# A nanobody against a Lactobacillus PqqD family protein

A phenylalanine on a β-strand is the landmark of this site on a PqqD family protein from Lactobacillus, where aromatic side chains lie among lysines and an arginine. Structures and binding effects alike were computed from a model, and none was measured.

Target sequence: MNFNSKLIKNPMYKIRSFNDQKYLFSSTKAYKINQTAAFVWDELSKSPTYDKLYTALIEEYKNTDQKILRDDLEALINTYIKIGAVMALGD

Starting nanobody: DVQLVESGGGLVHPGGSLRLSCAASGRTSSYNEYGWFRQAPGKDREFVAAIRWSGGSTYYADSVQGRFTISRDNDKNSVYLQMNSLKPEDTAVYYCAAIRERYEGKQLILEFYWGRGTQVTVSS

Numbering is sequential along each chain, without antibody conventions. Initially, the target's Phe18 was surrounded by nanobody Phe37, Phe47, Ala50, Ile99 and Leu110, while CDR3 formed backbone hydrogen bonds with target Thr28, Ala30 and Lys32. Each candidate was compared with the parent sequence, the best design up to that point.

## 1. L110S

Leu110 in CDR3 lay against target Phe18, Tyr23 and Ala30, its backbone hydrogen-bonded to Ala30. With serine, predicted binding was far weaker, and no reliable complex emerged. A small polar side chain probably left this hydrophobic patch unfilled.

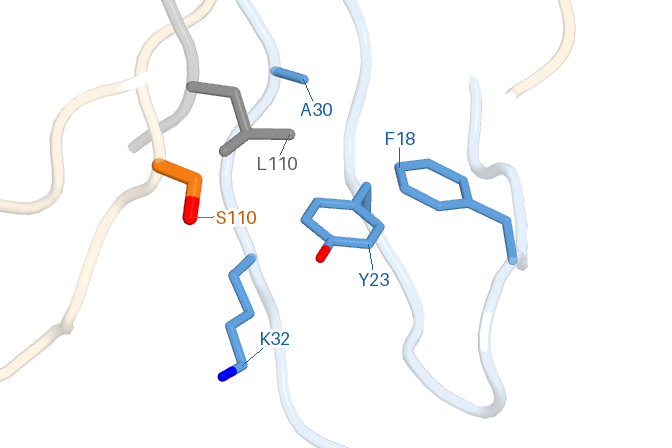
L110S beside target Phe18, Tyr23 and Ala30, with the old side chain gray, the new one orange and target residues blue. The close-ups each come from a single predicted structure, whose polar contacts are dashed; the discussion ignores those that don't recur across predictions.

## 2. E111F

The neighboring Glu111 rested against target Lys29. The candidate came out behind in the prediction and lacked a dependable pose. Losing a negative charge beside the lysine may have hurt, as may the ring's bulk.

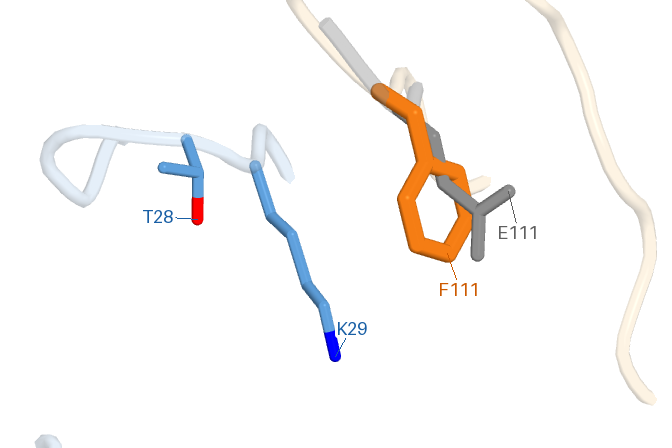
E111F with target Thr28 and Lys29.

## 3. E33Q

Glu33 in CDR1 only grazed target Phe18 and Asn19. Predicted affinity rose with glutamine, which settled against Phe18 and hydrogen-bonded to Asn19. A neutral amide is probably easier to bury beside a ring than a carboxylate, and it can donate hydrogen bonds as well as accept them. E33Q entered the parent sequence.

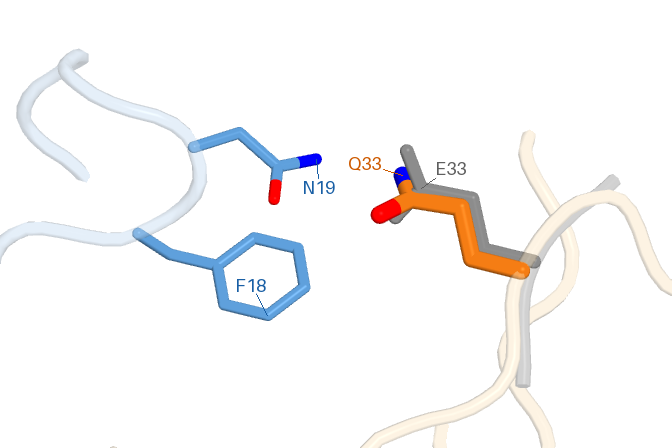
E33Q with target Phe18 and Asn19.

## 4. Q33R + R52F + I109M + F112Y

Gln33 held its new contacts, and Arg52 in CDR2 brushed target Asn19. In CDR3, Ile109 touched target Lys29 and Tyr31, while Phe112 covered Phe25, Thr28, Lys29 and Ala30. This combination was expected to be a much weaker binder and gave no credible pose. A charge beside Phe18 or a hydroxyl near Phe25 could have been responsible, but neither was tested alone.

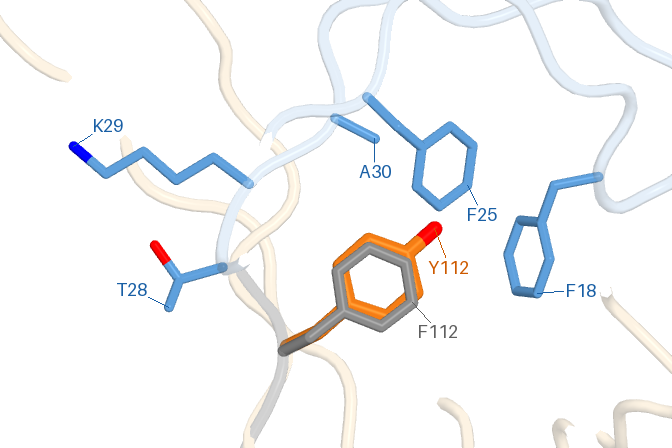
F112Y overlaid on the parent pose, with target Phe25, Thr28, Lys29 and Ala30.

## 5. E104D

Glu104 in CDR3 had no lasting contact with the target. Shortening it lowered predicted affinity. Asp104 nevertheless formed a salt bridge with target Lys82, so the contacts did not explain the loss.

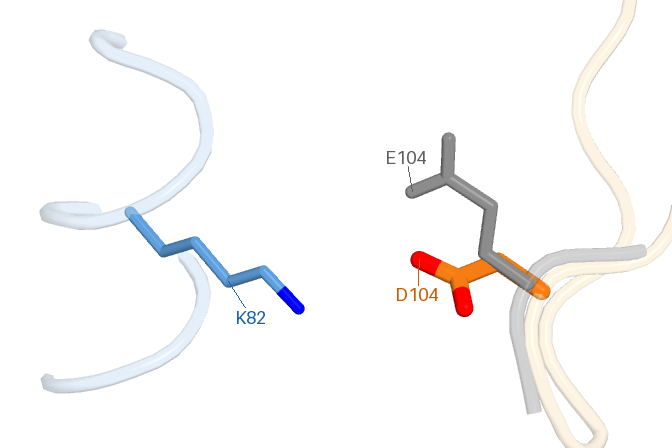
E104D with target Lys82.

## 6. I109T + E111H

Ile109 and Glu111 both leaned on target Lys29, and Ile109 also reached Tyr31. Predicted binding was weaker. Threonine and histidine kept the same partners, so the cost may have come from reduced hydrophobic surface, the lost negative charge, or both.

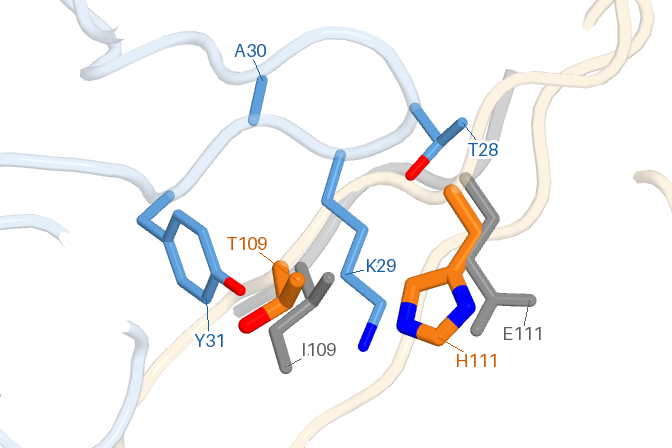
I109T + E111H with target Lys29 and Tyr31.

## 7. I109N + L110G + E111D + F112L

These consecutive CDR3 residues ran along target Thr28 through Tyr31, with Leu110 also reaching Phe18 and Tyr23, and Phe112 reaching Phe25. The candidate fell far behind in the prediction, with no trustworthy pose. Much nonpolar surface had been removed, and glycine may also have loosened the paired backbone.

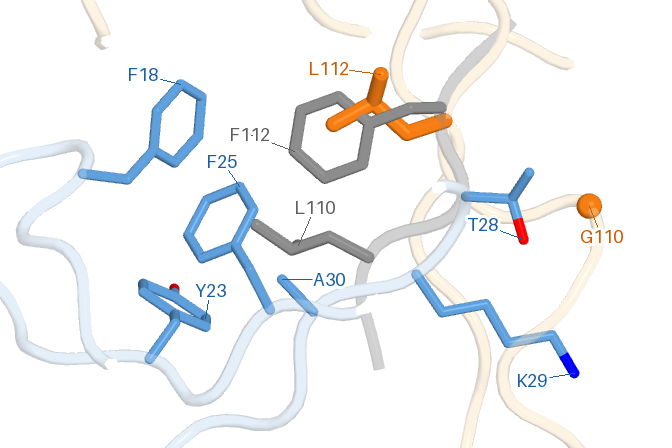
F112L and L110G overlaid on the parent pose, with target Phe18, Tyr23, Phe25 and Ala30.

## 8. S57R + E104D + Q107L + I109T

Ser57 in CDR2 and Glu104 made no steady target contact. Gln107 lay on target Tyr31 and hydrogen-bonded to the backbone of Lys32, while Ile109 touched Lys29 and Tyr31. The candidate was expected to be a stronger binder, and all four replacements were carried forward.

Leu107 kept the Tyr31 contact without the hydrogen bond, Thr109 kept isoleucine's partners, and Arg57 and Asp104 found no steady partner. Leucine against an aromatic ring was a plausible source of the gain, although it was not isolated. E104D and I109T had both appeared in losing candidates, so their retention did not show that they helped.

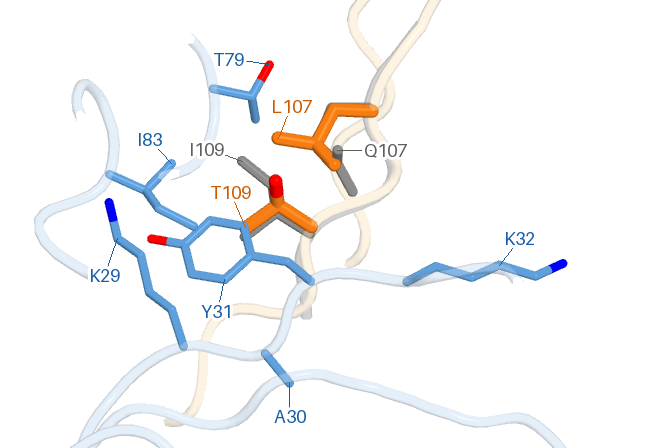
Q107L and I109T with target Lys29, Tyr31 and Lys32.

## 9. L107I + E111D

Leu107 contacted target Tyr31, and Glu111 contacted Lys29. Predicted affinity fell. Yet Ile107 reached target Thr79 as well as Tyr31, and Asp111 made a salt bridge with Lys29. The added contacts left the decline unexplained.

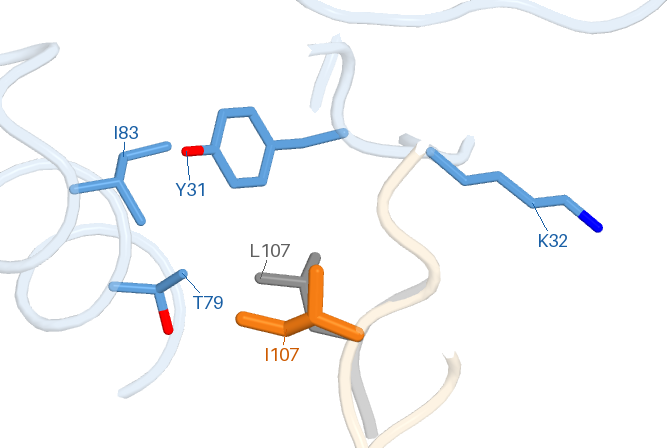
L107I with target Tyr31 and Thr79.

## 10. I99D + L107F + L108I + E111L

Within CDR3, Ile99 touched target Phe18, Leu107 touched Tyr31 and Glu111 touched Lys29. Leu108 lay against target Lys32 and paired with its backbone. Binding was predicted to be much weaker, and no convincing complex formed. Placing aspartate in the nonpolar enclosure around Phe18 was one likely cause among several.

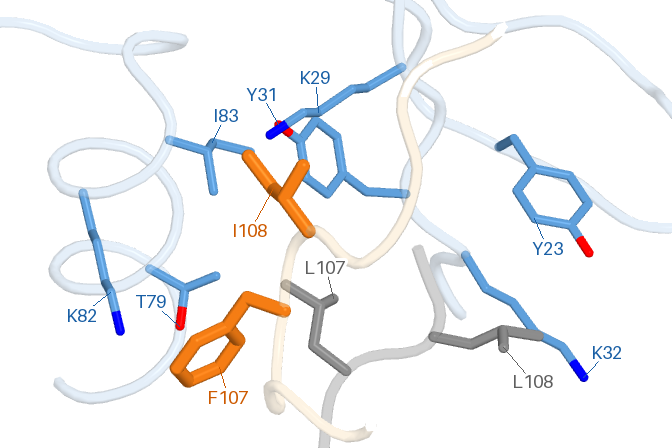
L108I and L107F overlaid on the parent pose, with target Tyr31 and Lys32.

## 11. Y59H + I99G + L107F + T109S

Tyr59 in CDR2 rested on target Asn19 and Asp20. Ile99 flanked Phe18, Leu107 and Thr109 shared Tyr31, and Thr109 also met Lys29. Predicted affinity dropped sharply, leaving the pose uncertain. Glycine may have opened a gap beside Phe18, though the other replacements could have contributed.

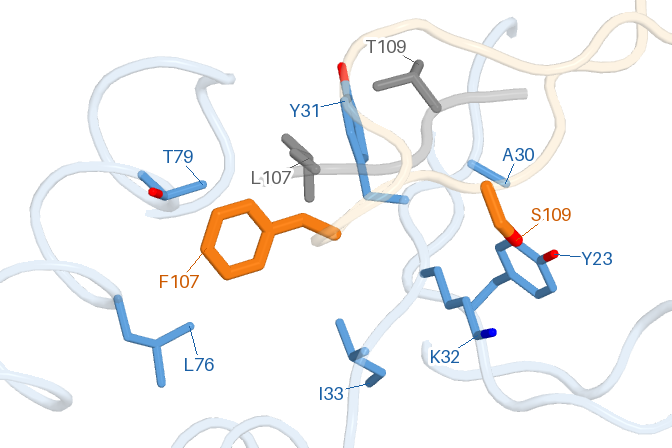
L107F and T109S overlaid on the parent pose, with target Tyr31 and Lys32.

## 12. E111H

Glu111 still sat against target Lys29. Histidine alone came out behind in the prediction. It preserved that contact, and elsewhere Asp104 gained a salt bridge with target Lys82. As with phenylalanine, removing a negative charge near Lys29 may have been the cost.

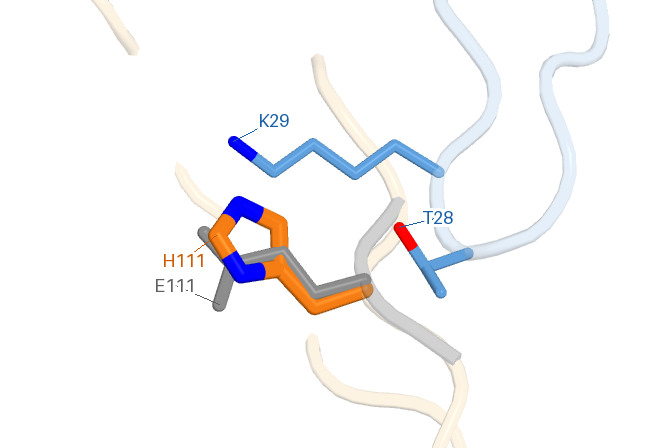
E111H with target Thr28 and Lys29.

## 13. R102E + E111H

Arg102 in CDR3 had no persistent target contact in the parent sequence, while Glu111 touched target Lys29. Predicted binding was stronger, and both replacements were kept.

His111 stayed on Lys29, and Glu102 had no steady partner. Because E111H alone had lost against the same parent sequence, the difference lay with R102E. Arg102 had been close to the like-charged Lys29 in the starting design, so reversing its charge may have eased repulsion and made up for the missing glutamate at 111.

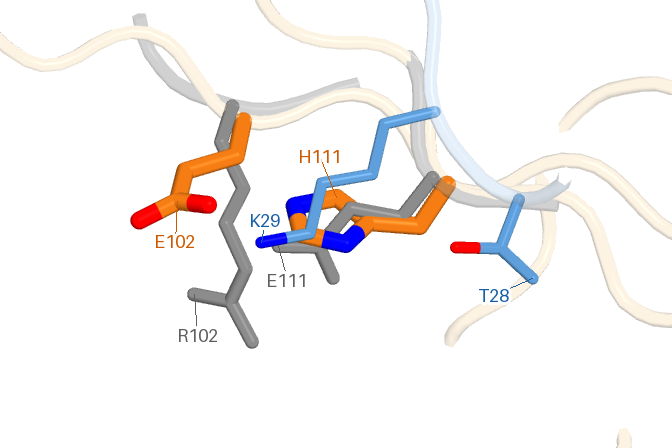
E111H and R102E with target Thr28 and Lys29.

## 14. Y59V + L108F + L110I + F112Y

Tyr59 contacted target Asn19 and Asp20. Leu108, Leu110 and Phe112 paired with the target backbone while lying against Lys32, the Phe18–Tyr23 patch and Phe25, respectively. The candidate was expected to bind far more weakly and had no reliable pose. The new side chains were still largely nonpolar, suggesting that shape mattered too.

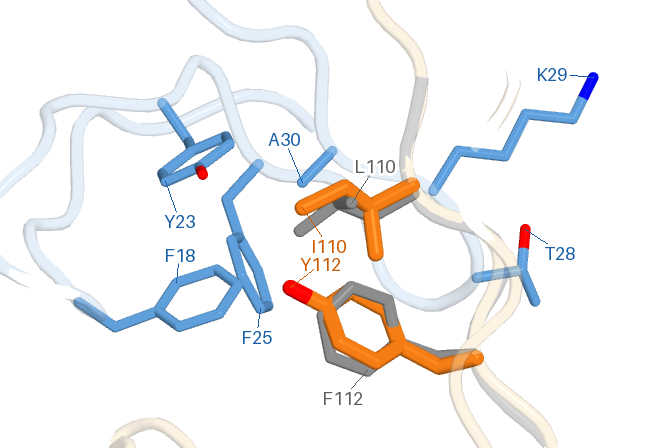
F112Y and L110I with target Phe18, Tyr23, Phe25 and Ala30.

## 15. I99K + L108R + L110G + F112Q

Ile99 and Leu110 bordered target Phe18, Leu108 met Lys32, and Phe112 covered Phe25 and Thr28 through Ala30. Predicted affinity fell steeply, and the complex could not be placed with confidence. Losing hydrophobic packing while adding positive charge toward a lysine-rich surface probably compounded the damage.

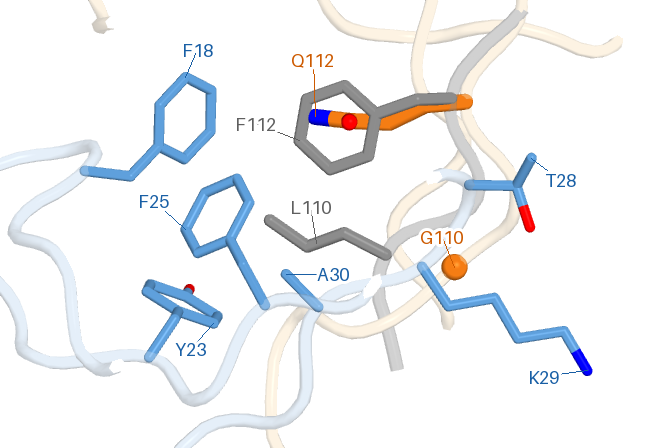
F112Q and L110G overlaid on the parent pose, with target Phe18, Tyr23, Phe25 and Ala30.

## 16. Q33N + L110W

Gln33 touched target Phe18 and hydrogen-bonded to Asn19, while Leu110 filled the space by Phe18, Tyr23 and Ala30. The pair came out far behind in the prediction, without a dependable pose. Tryptophan may have been too large, or asparagine too short to preserve glutamine's contacts.

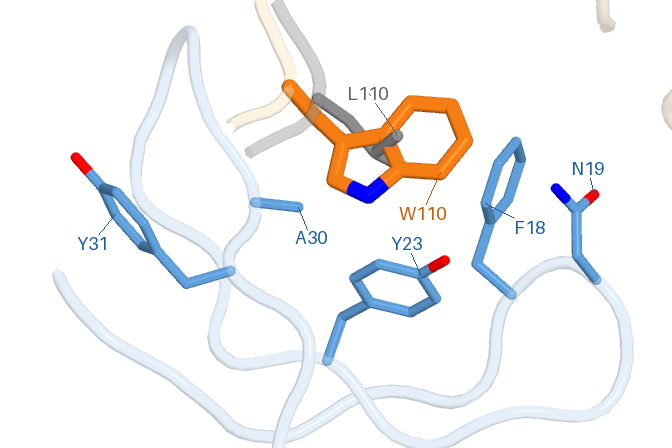
L110W overlaid on the parent pose, with target Phe18, Tyr23 and Ala30.

## The final design

Candidate 13 was the best overall, carrying E33Q + S57R + R102E + E104D + Q107L + I109T + E111H. Its predicted binding was far stronger than the starting nanobody's, and its modelled interface was moderately confident.

Final sequence: DVQLVESGGGLVHPGGSLRLSCAASGRTSSYNQYGWFRQAPGKDREFVAAIRWSGGRTYYADSVQGRFTISRDNDKNSVYLQMNSLKPEDTAVYYCAAIREEYDGKLLTLHFYWGRGTQVTVSS

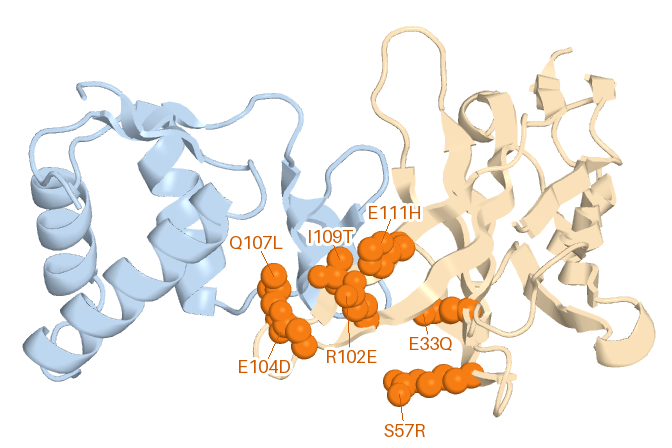
The final complex, with the target pale blue, the nanobody pale orange and side chains that differ from the start shown as orange spheres.

## What the target asks of a binder

The predictions favored a nonpolar enclosure for target Phe18, built from nanobody Phe37, Phe47, Ala50, Ile99 and Leu110, with neutral Gln33 reaching target Asn19. They also favored keeping Leu108, Leu110 and Phe112, which paired with the target backbone. Evidence was most direct for Leu110, since positions 99, 108 and 112 changed only in combinations.

Around this core, target Tyr31 accommodated nanobody Leu107 and Thr109, and nanobody Asp44 kept its salt bridges with target Lys14 and Arg16. Near target Lys29, the predictions favored an acidic residue at nanobody position 111 or 102, with His111 succeeding only alongside Glu102. They argued against shrinking, enlarging or charging the hydrophobic core residues, and against treating a new salt bridge as sufficient evidence of a better binder.